Student: What is the starting design, and how does it sit?

Tutor: It is a nanobody against BceA, the bacitracin export ATP-binding protein from Clostridium. Its CDR3 reaches target Phe93 and the helix around Ser82, while CDR2 lies against target Leu99 and Phe114. Every structure and binding verdict here is computed, not measured.

Student: I have the sequences, numbered sequentially along each chain rather than by an antibody scheme.

Target: MEILSTEDIIKVYEWNLEVNPTNVLNGINLSIESGEFTAIMGQSGSGKTTLLNILSGIDKPTSGTVKIMNQYITSLDKTERSIFRRENLGIIFQNFNLLDNITLAENAALPLIFKGISTEKINEKIKEYFTFFNIYNIRNKYPYNVSVGEQQRVTACRALINDPCIILADEPTSSIDPNTSKKFMKYLQKINEQKRATILMATHDIYAASCCSRVIFIKSGRIFADIYTKGDQHTFFNRILDTLAVISGE

Starting nanobody: EVQLQASGGGLVQAGGSLRLSCAASGRTSSNYINAWFRQAPGKEREFVTAIIELLGVTSYTDSVKGRFTISRDNAKNTVYLEMNSLKPEDTAVYYCATDPFLDLGFLGNPQAYDYWGQGTQVTVSS

Predicted starting complex, target first:
Amino acid sequence: MEILSTEDIIKVYEWNLEVNPTNVLNGINLSIESGEFTAIMGQSGSGKTTLLNILSGIDKPTSGTVKIMNQYITSLDKTERSIFRRENLGIIFQNFNLLDNITLAENAALPLIFKGISTEKINEKIKEYFTFFNIYNIRNKYPYNVSVGEQQRVTACRALINDPCIILADEPTSSIDPNTSKKFMKYLQKINEQKRATILMATHDIYAASCCSRVIFIKSGRIFADIYTKGDQHTFFNRILDTLAVISGE
Amino acid sequence: EVQLQASGGGLVQAGGSLRLSCAASGRTSSNYINAWFRQAPGKEREFVTAIIELLGVTSYTDSVKGRFTISRDNAKNTVYLEMNSLKPEDTAVYYCATDPFLDLGFLGNPQAYDYWGQGTQVTVSS
Repeated sequence: MEILSTEDIIKVYEWNLEVNPTNVLNGINLSIESGEFTAIMGQSGSGKTTLLNILSGIDKPTSGTVKIMNQYITSLDKTERSIFRRENLGIIFQNFNLLDNITLAENAALPLIFKGISTEKINEKIKEYFTFFNIYNIRNKYPYNVSVGEQQRVTACRALINDPCIILADEPTSSIDPNTSKKFMKYLQKINEQKRATILMATHDIYAASCCSRVIFIKSGRIFADIYTKGDQHTFFNRILDTLAVISGE
Repeated sequence: EVQLQASGGGLVQAGGSLRLSCAASGRTSSNYINAWFRQAPGKEREFVTAIIELLGVTSYTDSVKGRFTISRDNAKNTVYLEMNSLKPEDTAVYYCATDPFLDLGFLGNPQAYDYWGQGTQVTVSS
């Protein structure tokens, strides 16, 4: 079942149109199925973050459409897009944006608190997700009392707690060391496999991408390649490496 | 509909203090997030601080922690920014912003806020 699709997404910043207009995205057509774990890869300036901003509804394309859960979010006004994001999307960011003066559990619960969900139900959801991410024992600590890897897992729980139809992750491992990054990716694989979470992740990290089942490569605002795992992560890692070498030689 | 009026900027010597105000009108009885952003000449608008009305909880960028304090007066529908121990690098146009439906993952992203005040200039001299 298709959860998210785009049709001919173009994004232009009209910095100097009379001479050399700059197209950040140049006709993006993609489709994400329910339960997919997909990476978007490309070098800096390729359009990865711009694409995620458009898919989240935080930014609008110059032309083209985005459809999520059979709704054209590109036709919604700004308030409607904000409500749509809150109700349907989970977002994991490169920075954590945890509030230092409330606990880890309270940070993760913010989406439910804003909806007025009962304390009893919030506690059930916190127990479920914090246990899944192996952080339940620290739920009452503050962000400054725990490791960076534990903080990142809290941000993942915050993104998941409202049971979104899709998780959008923007460089979720770029601010953490390689060993912590590997542990975090195992949790994302686990949530995708066991809870069938749909995840779309922008990354430049080849290991992180190899943990996904599909990688979409973007070069100069266009999809350059779109590859799927055959099940073996080591083989997939090498295919990703080979594809990036082709992109670099062009 | 929602209108924000920022005020209180000015010229101050390094180490000095200022208090900025952001008065709001036209707001519904929704749960709002109120933020201050700043923009130095030639730089992008950057997040400074926010207060989440429902919880009274605050967030600060690292460079202002311990020096700046955000607060809200519910009766006056006004958000304040107390700026202490000001440094020349704090020189910028300061903007207040608010949003009733902001996802906290976008707290520091200016594109996420629907409503903006006009800026107020803060200049910190050596």

Swaps are always in the nanobody, and the partners they touch belong to the target. What does Phe106Tyr do, in CDR3?

Tutor: Phe106 rests against Ile58, Arg85, Ile91 and Phe93. Predicted binding is essentially unchanged, so the start remains the incumbent, the design to beat. Tyrosine keeps that packing and hydrogen-bonds to Ser56, but nanobody Thr58 loses its bond to Asn101.

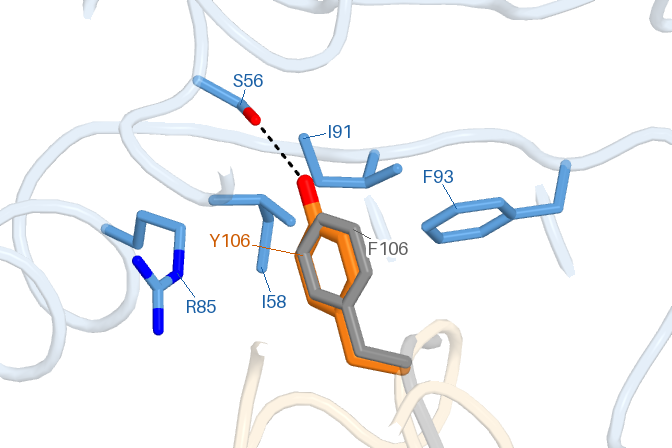
Phe106Tyr beside Ser56, Ile58 and Phe93, with the old side chain gray, the new one orange and target residues blue. Dashes in these pictures mark polar contacts in a single prediction; the text follows the consensus of the predictions, so the two can differ.

Student: What about Thr58Ile/Pro100Val/Leu104Pro/Ala112Leu?

Tutor: Thr58 bonds to Asn101, Pro100 grazes Arg86, Leu104 meets Leu110 and Phe114, and Ala112 touches Ile58. The design ranks level, leaving the incumbent in place. Proline gives up Phe114 but keeps Leu110, and isoleucine reaches Asn101 through its backbone, suggesting some tolerance.

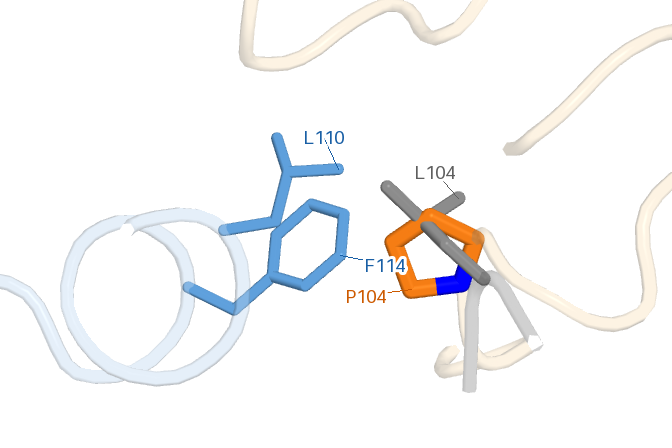
Leu104Pro beside target Leu110 and Phe114.

Student: And Ser59Gly/Phe106Leu/Leu107Lys/Asp114Glu?

Tutor: Ser59 and Leu107 skim Leu99, Phe106 occupies its patch, and Asp114 forms a salt bridge with Lys78. This is a predicted loss, with no reliable placement of the nanobody. Removing the ring may hurt, but no swap is isolated.

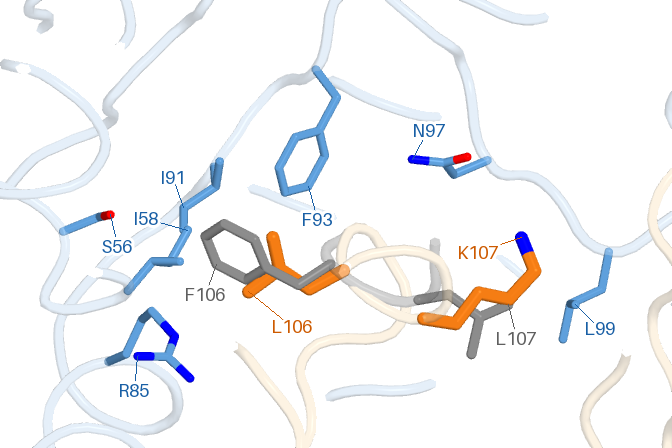
Phe106Leu/Leu107Lys near target Ile58, Phe93 and Leu99.

Student: How does Val57Arg/Phe101Trp/Leu104Ala/Gln111Asn fare?

Tutor: Val57 contacts Leu99 and Ile102, Phe101 lies along Thr79, Ser82, Ile83 and Arg86, Leu104 meets Leu110 and Phe114, and Gln111 brushes Ile58. The design is predicted to bind far more weakly, and its position is uncertain. Arginine against nonpolar residues is one suspect.

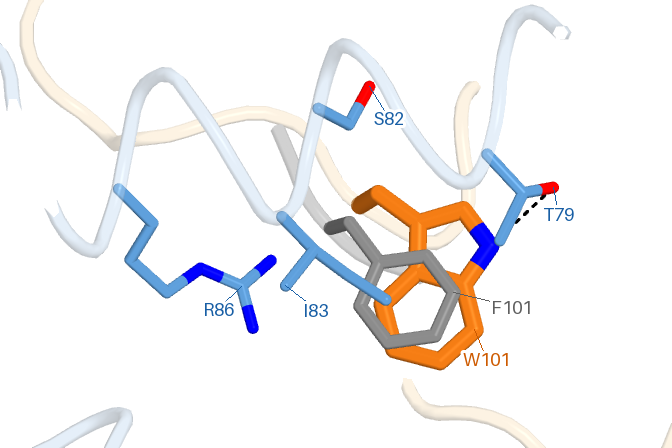
Phe101Trp beside target Thr79, Ser82, Ile83 and Arg86.

Student: What of Thr58Ser/Phe101Trp/Phe106His?

Tutor: These replace the Asn101 bond and both phenyl rings just discussed. It ranks lower. Serine makes only glancing contacts, tryptophan retains just Ser82, and histidine loses Arg85 and Phe93, so thinner packing is a likely cause.

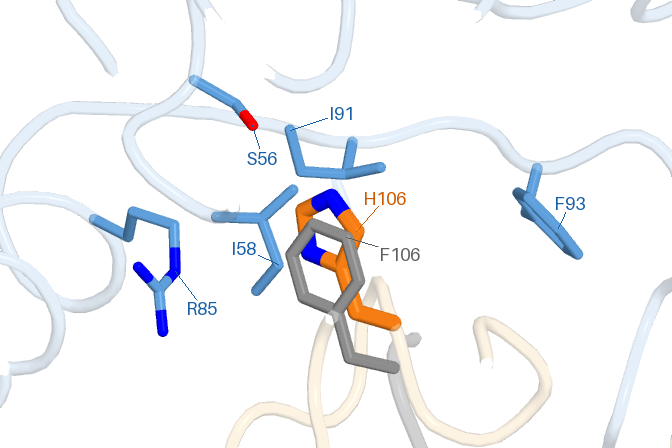
Phe106His beside target Ile58, Arg85, Ile91 and Phe93.

Student: And Leu54Arg/Asp103Ala/Gly108Ala/Asp114Leu?

Tutor: Leu54 covers Ile113 and Phe114, Asp103 grazes Ile91, Gly108 has no stable partner, and Asp114 pairs with Lys78. The score hardly moves, and the incumbent stays. Arginine only brushes Ile113, while the new leucine leans on Lys78 and Thr79. The salt bridge appears dispensable in this combination.

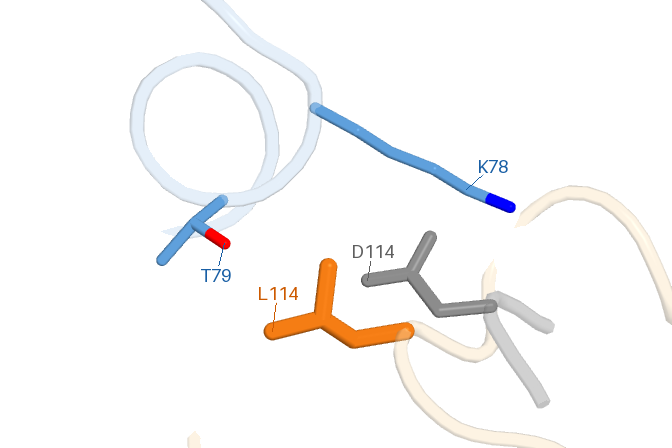
Asp114Leu beside target Lys78 and Thr79.

Student: What does Asp103Asn do?

Tutor: Asp103 makes only that faint Ile91 contact. The swap is predicted to boost binding and gives a new incumbent. Asparagine hydrogen-bonds to the backbone of Arg85 and Leu89, probably because its amide can donate to carbonyls, as charged aspartate cannot. CDR2 also gains bonds to the target backbone at Leu98 and Asp100.

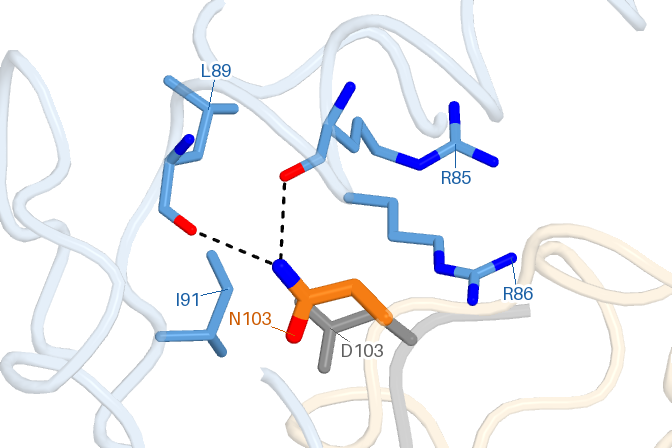
Asp103Asn beside target Arg85, Arg86, Leu89 and Ile91.

Student: How about Val57Ile/Gly105Leu/Ala112Asp?

Tutor: Val57 sits against Leu99 and Ile102, Gly105 skims Ile91 and Phe93, and Ala112 skims Ile58 and Arg85. A large predicted loss follows, without a dependable binding geometry. Leucine may not fit where glycine did, though the other swaps could contribute.

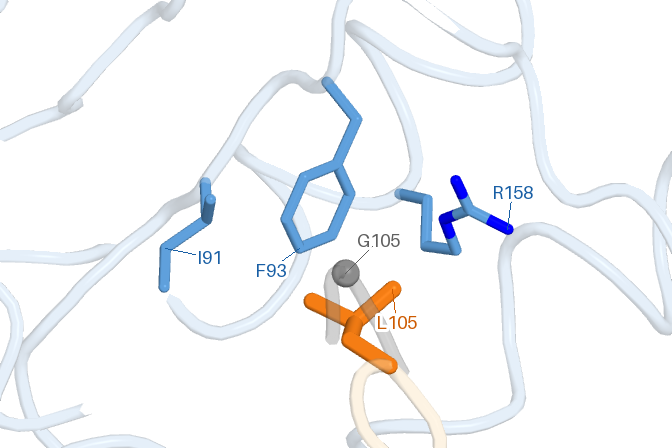
Gly105Leu near target Ile91, Phe93 and Arg158.

Student: And Leu55Val/Pro100Asp/Asn103Tyr?

Tutor: Leu55 touches Ile113, Pro100's backbone bonds to Arg86, and Asn103 holds Arg85 and Leu89. The design is far inferior by the score. Valine scarcely reaches Ile113, aspartate has no lasting partner, and tyrosine lies against Ile91 and Phe93 instead. The lost hydrogen bonds probably matter.

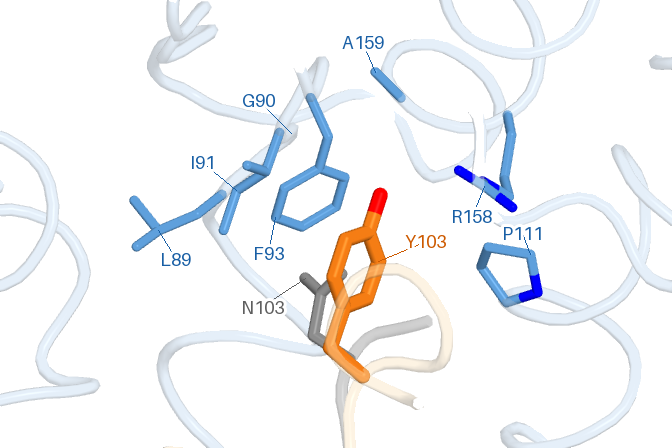
Asn103Tyr near target Leu89, Ile91 and Phe93.

Student: What about Leu55Val/Val57Glu/Phe101Gln/Leu107Val?

Tutor: In order, the old residues contact Ile113, the Leu99 patch, the Ser82 helix and Asn97. It ranks much lower, with no trustworthy placement. Putting polar side chains on two largely nonpolar contacts may be responsible.

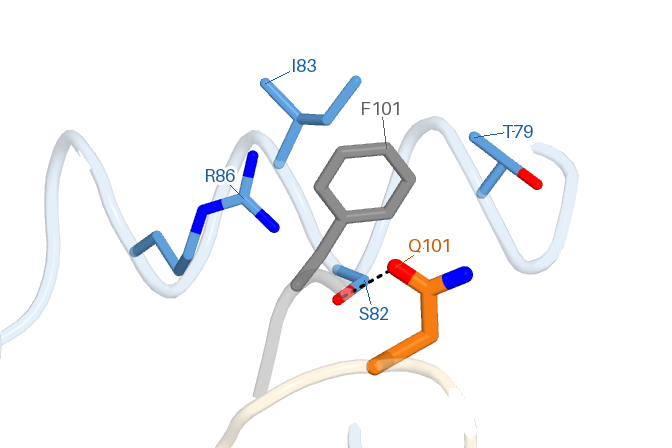
Phe101Gln beside target Thr79, Ser82 and Ile83.

Student: And Val57Ala/Phe101Tyr/Gln111Leu?

Tutor: Val57 and Phe101 hold those same sites, while Gln111 brushes Asn53, Ile58 and Asp59. This design is predicted to bind far more tightly and becomes the incumbent. Alanine and tyrosine keep their predecessors' partners, and leucine settles against Ile58. That nonpolar pairing may help, but credit cannot be divided.

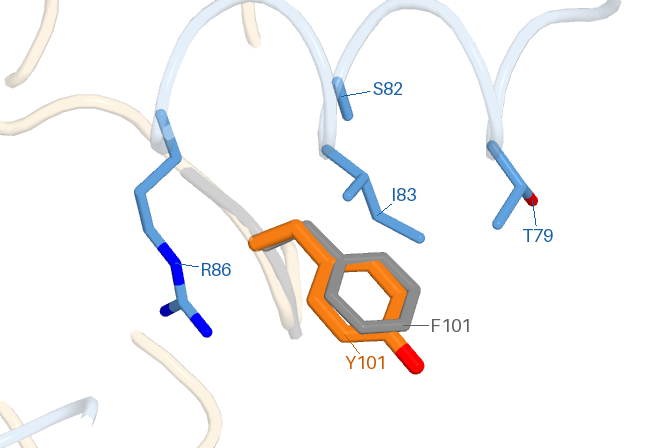
Phe101Tyr beside target Thr79, Ser82 and Ile83.

Student: What happens with Thr58Phe/Tyr101Lys/Ala112Val?

Tutor: Thr58's backbone bonds to Asp100 and Asn101, Tyr101 covers Thr79, Ser82 and Ile83, and Ala112 grazes Ile58. The swaps are predicted to diminish binding. Phenylalanine keeps the bonds and valine contacts Ile58, but lysine leaves Thr79 and Ile83 and approaches Lys78, where like charges probably repel.

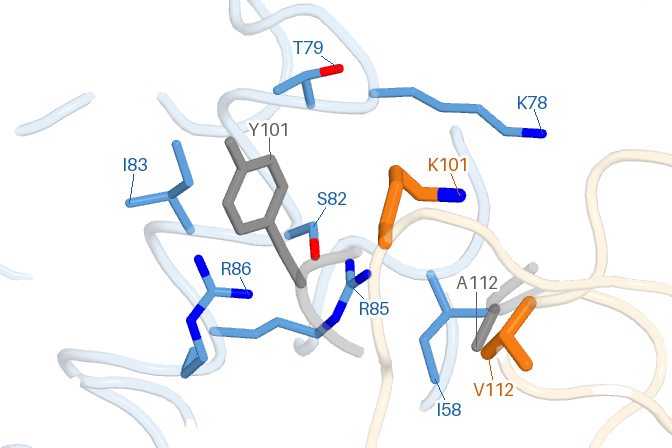
Tyr101Lys/Ala112Val near target Ile58, Lys78, Ser82 and Ile83.

Student: And Phe106Gly?

Tutor: Phe106 now touches Ser56, Ile58, Arg85, Ile91 and Phe93. The design ranks lower. Glycine only skims Ile91 and Phe93, and this lone swap suggests the ring's packing matters.

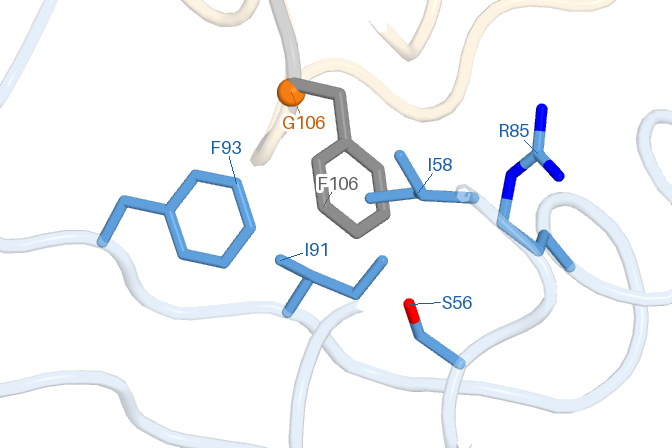
Phe106Gly beside target Ile58, Ile91 and Phe93.

Student: How does Gly56Gln/Phe106Tyr/Gly108Ser/Ala112Gly do?

Tutor: Gly56's backbone bonds to Asn101, Phe106 fills its patch, Gly108 grazes Asn97, and Ala112 grazes Ile58. It is superior by the score and takes over as incumbent. Glutamine keeps the backbone bond, tyrosine bonds to Asn53 and Ser56, and serine to Asn95 and Asn97. Tyrosine alone was neutral earlier, so the gain probably involves the other swaps or the changed background.

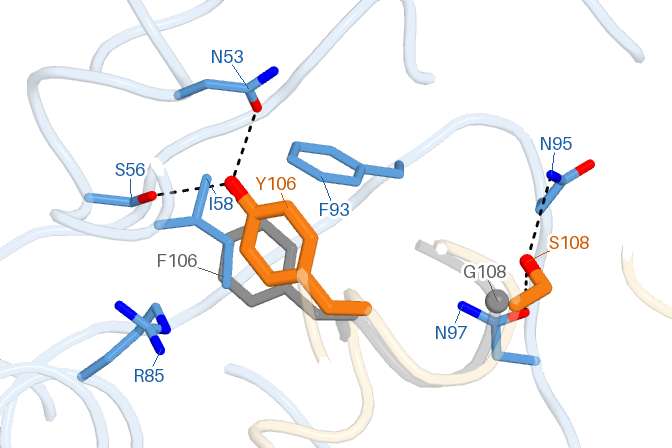
Phe106Tyr/Gly108Ser near target Asn53, Ser56, Asn95 and Asn97.

Student: What of Thr58Asp/Asn103Glu/Ser108Gly?

Tutor: Thr58 bonds to Asp100 and Asn101, Asn103 to Arg85 and Leu89, and Ser108 to Asn95 and Asn97. The predicted loss is large. Aspartate puts negative charge beside target Asp100, glycine drops serine's bonds, and glutamate trades its backbone partners for Ser82 and a salt bridge with Arg85, which apparently cannot compensate.

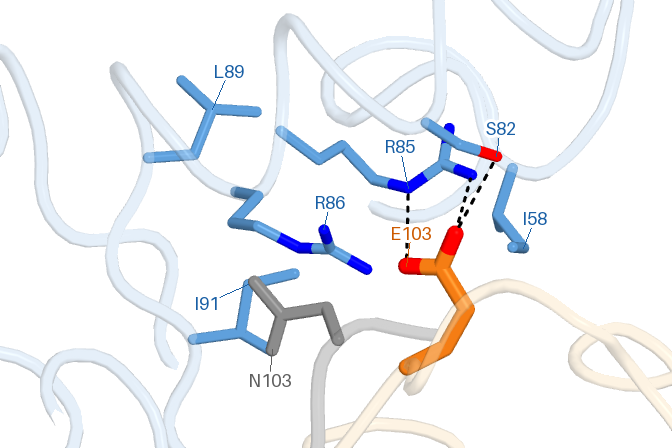
Asn103Glu near target Ser82, Arg85 and Leu89.

Student: And Ser108Asn?

Tutor: Ser108 bonds to Asn95 and Asn97. Predicted binding holds steady, so the incumbent stays. Asparagine touches both and still bonds to Asn97, suggesting either polar side chain serves.

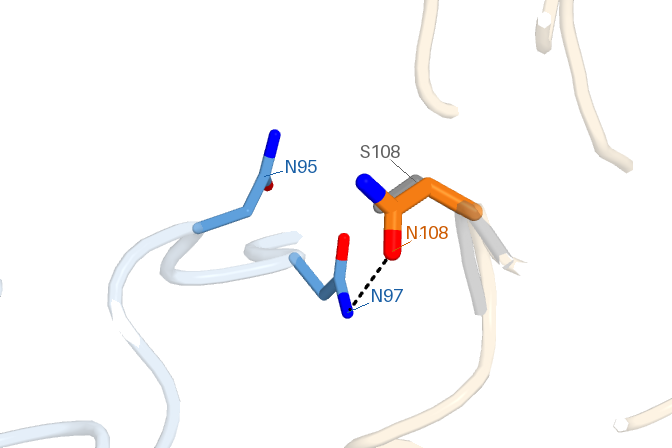
Ser108Asn beside target Asn95 and Asn97.

Student: Which design is best overall?

Tutor: The one combining Asp103Asn, Val57Ala/Phe101Tyr/Gln111Leu and Gly56Gln/Phe106Tyr/Gly108Ser/Ala112Gly. It ranks far higher than the start, with a confidently predicted interface.

Final nanobody: EVQLQASGGGLVQAGGSLRLSCAASGRTSSNYINAWFRQAPGKEREFVTAIIELLQATSYTDSVKGRFTISRDNAKNTVYLEMNSLKPEDTAVYYCATDPYLNLGYLSNPLGYDYWGQGTQVTVSS

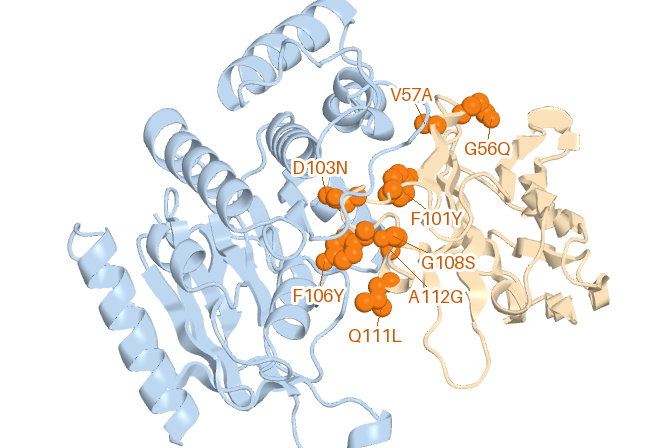
The whole final complex, with the target pale blue, the nanobody pale orange and side chains differing from the start as orange spheres.

Student: So what does this target want?

Tutor: The predictions favor phenylalanine or tyrosine at nanobody position 106, against target Ile58, Ile91 and Phe93, and at 101, along the Ser82 helix. They favor asparagine at 103 for the backbone of target Arg85 and Leu89. Less certainly, they favor a small nonpolar residue at 57, leucine at 111, and serine or asparagine at 108.

They argue against losing the ring at 106. From combined swaps, they also caution against bulk at 105, tyrosine or glutamate at 103, tryptophan or glutamine at 101, charge at 57, and like charges beside target Lys78 or Asp100.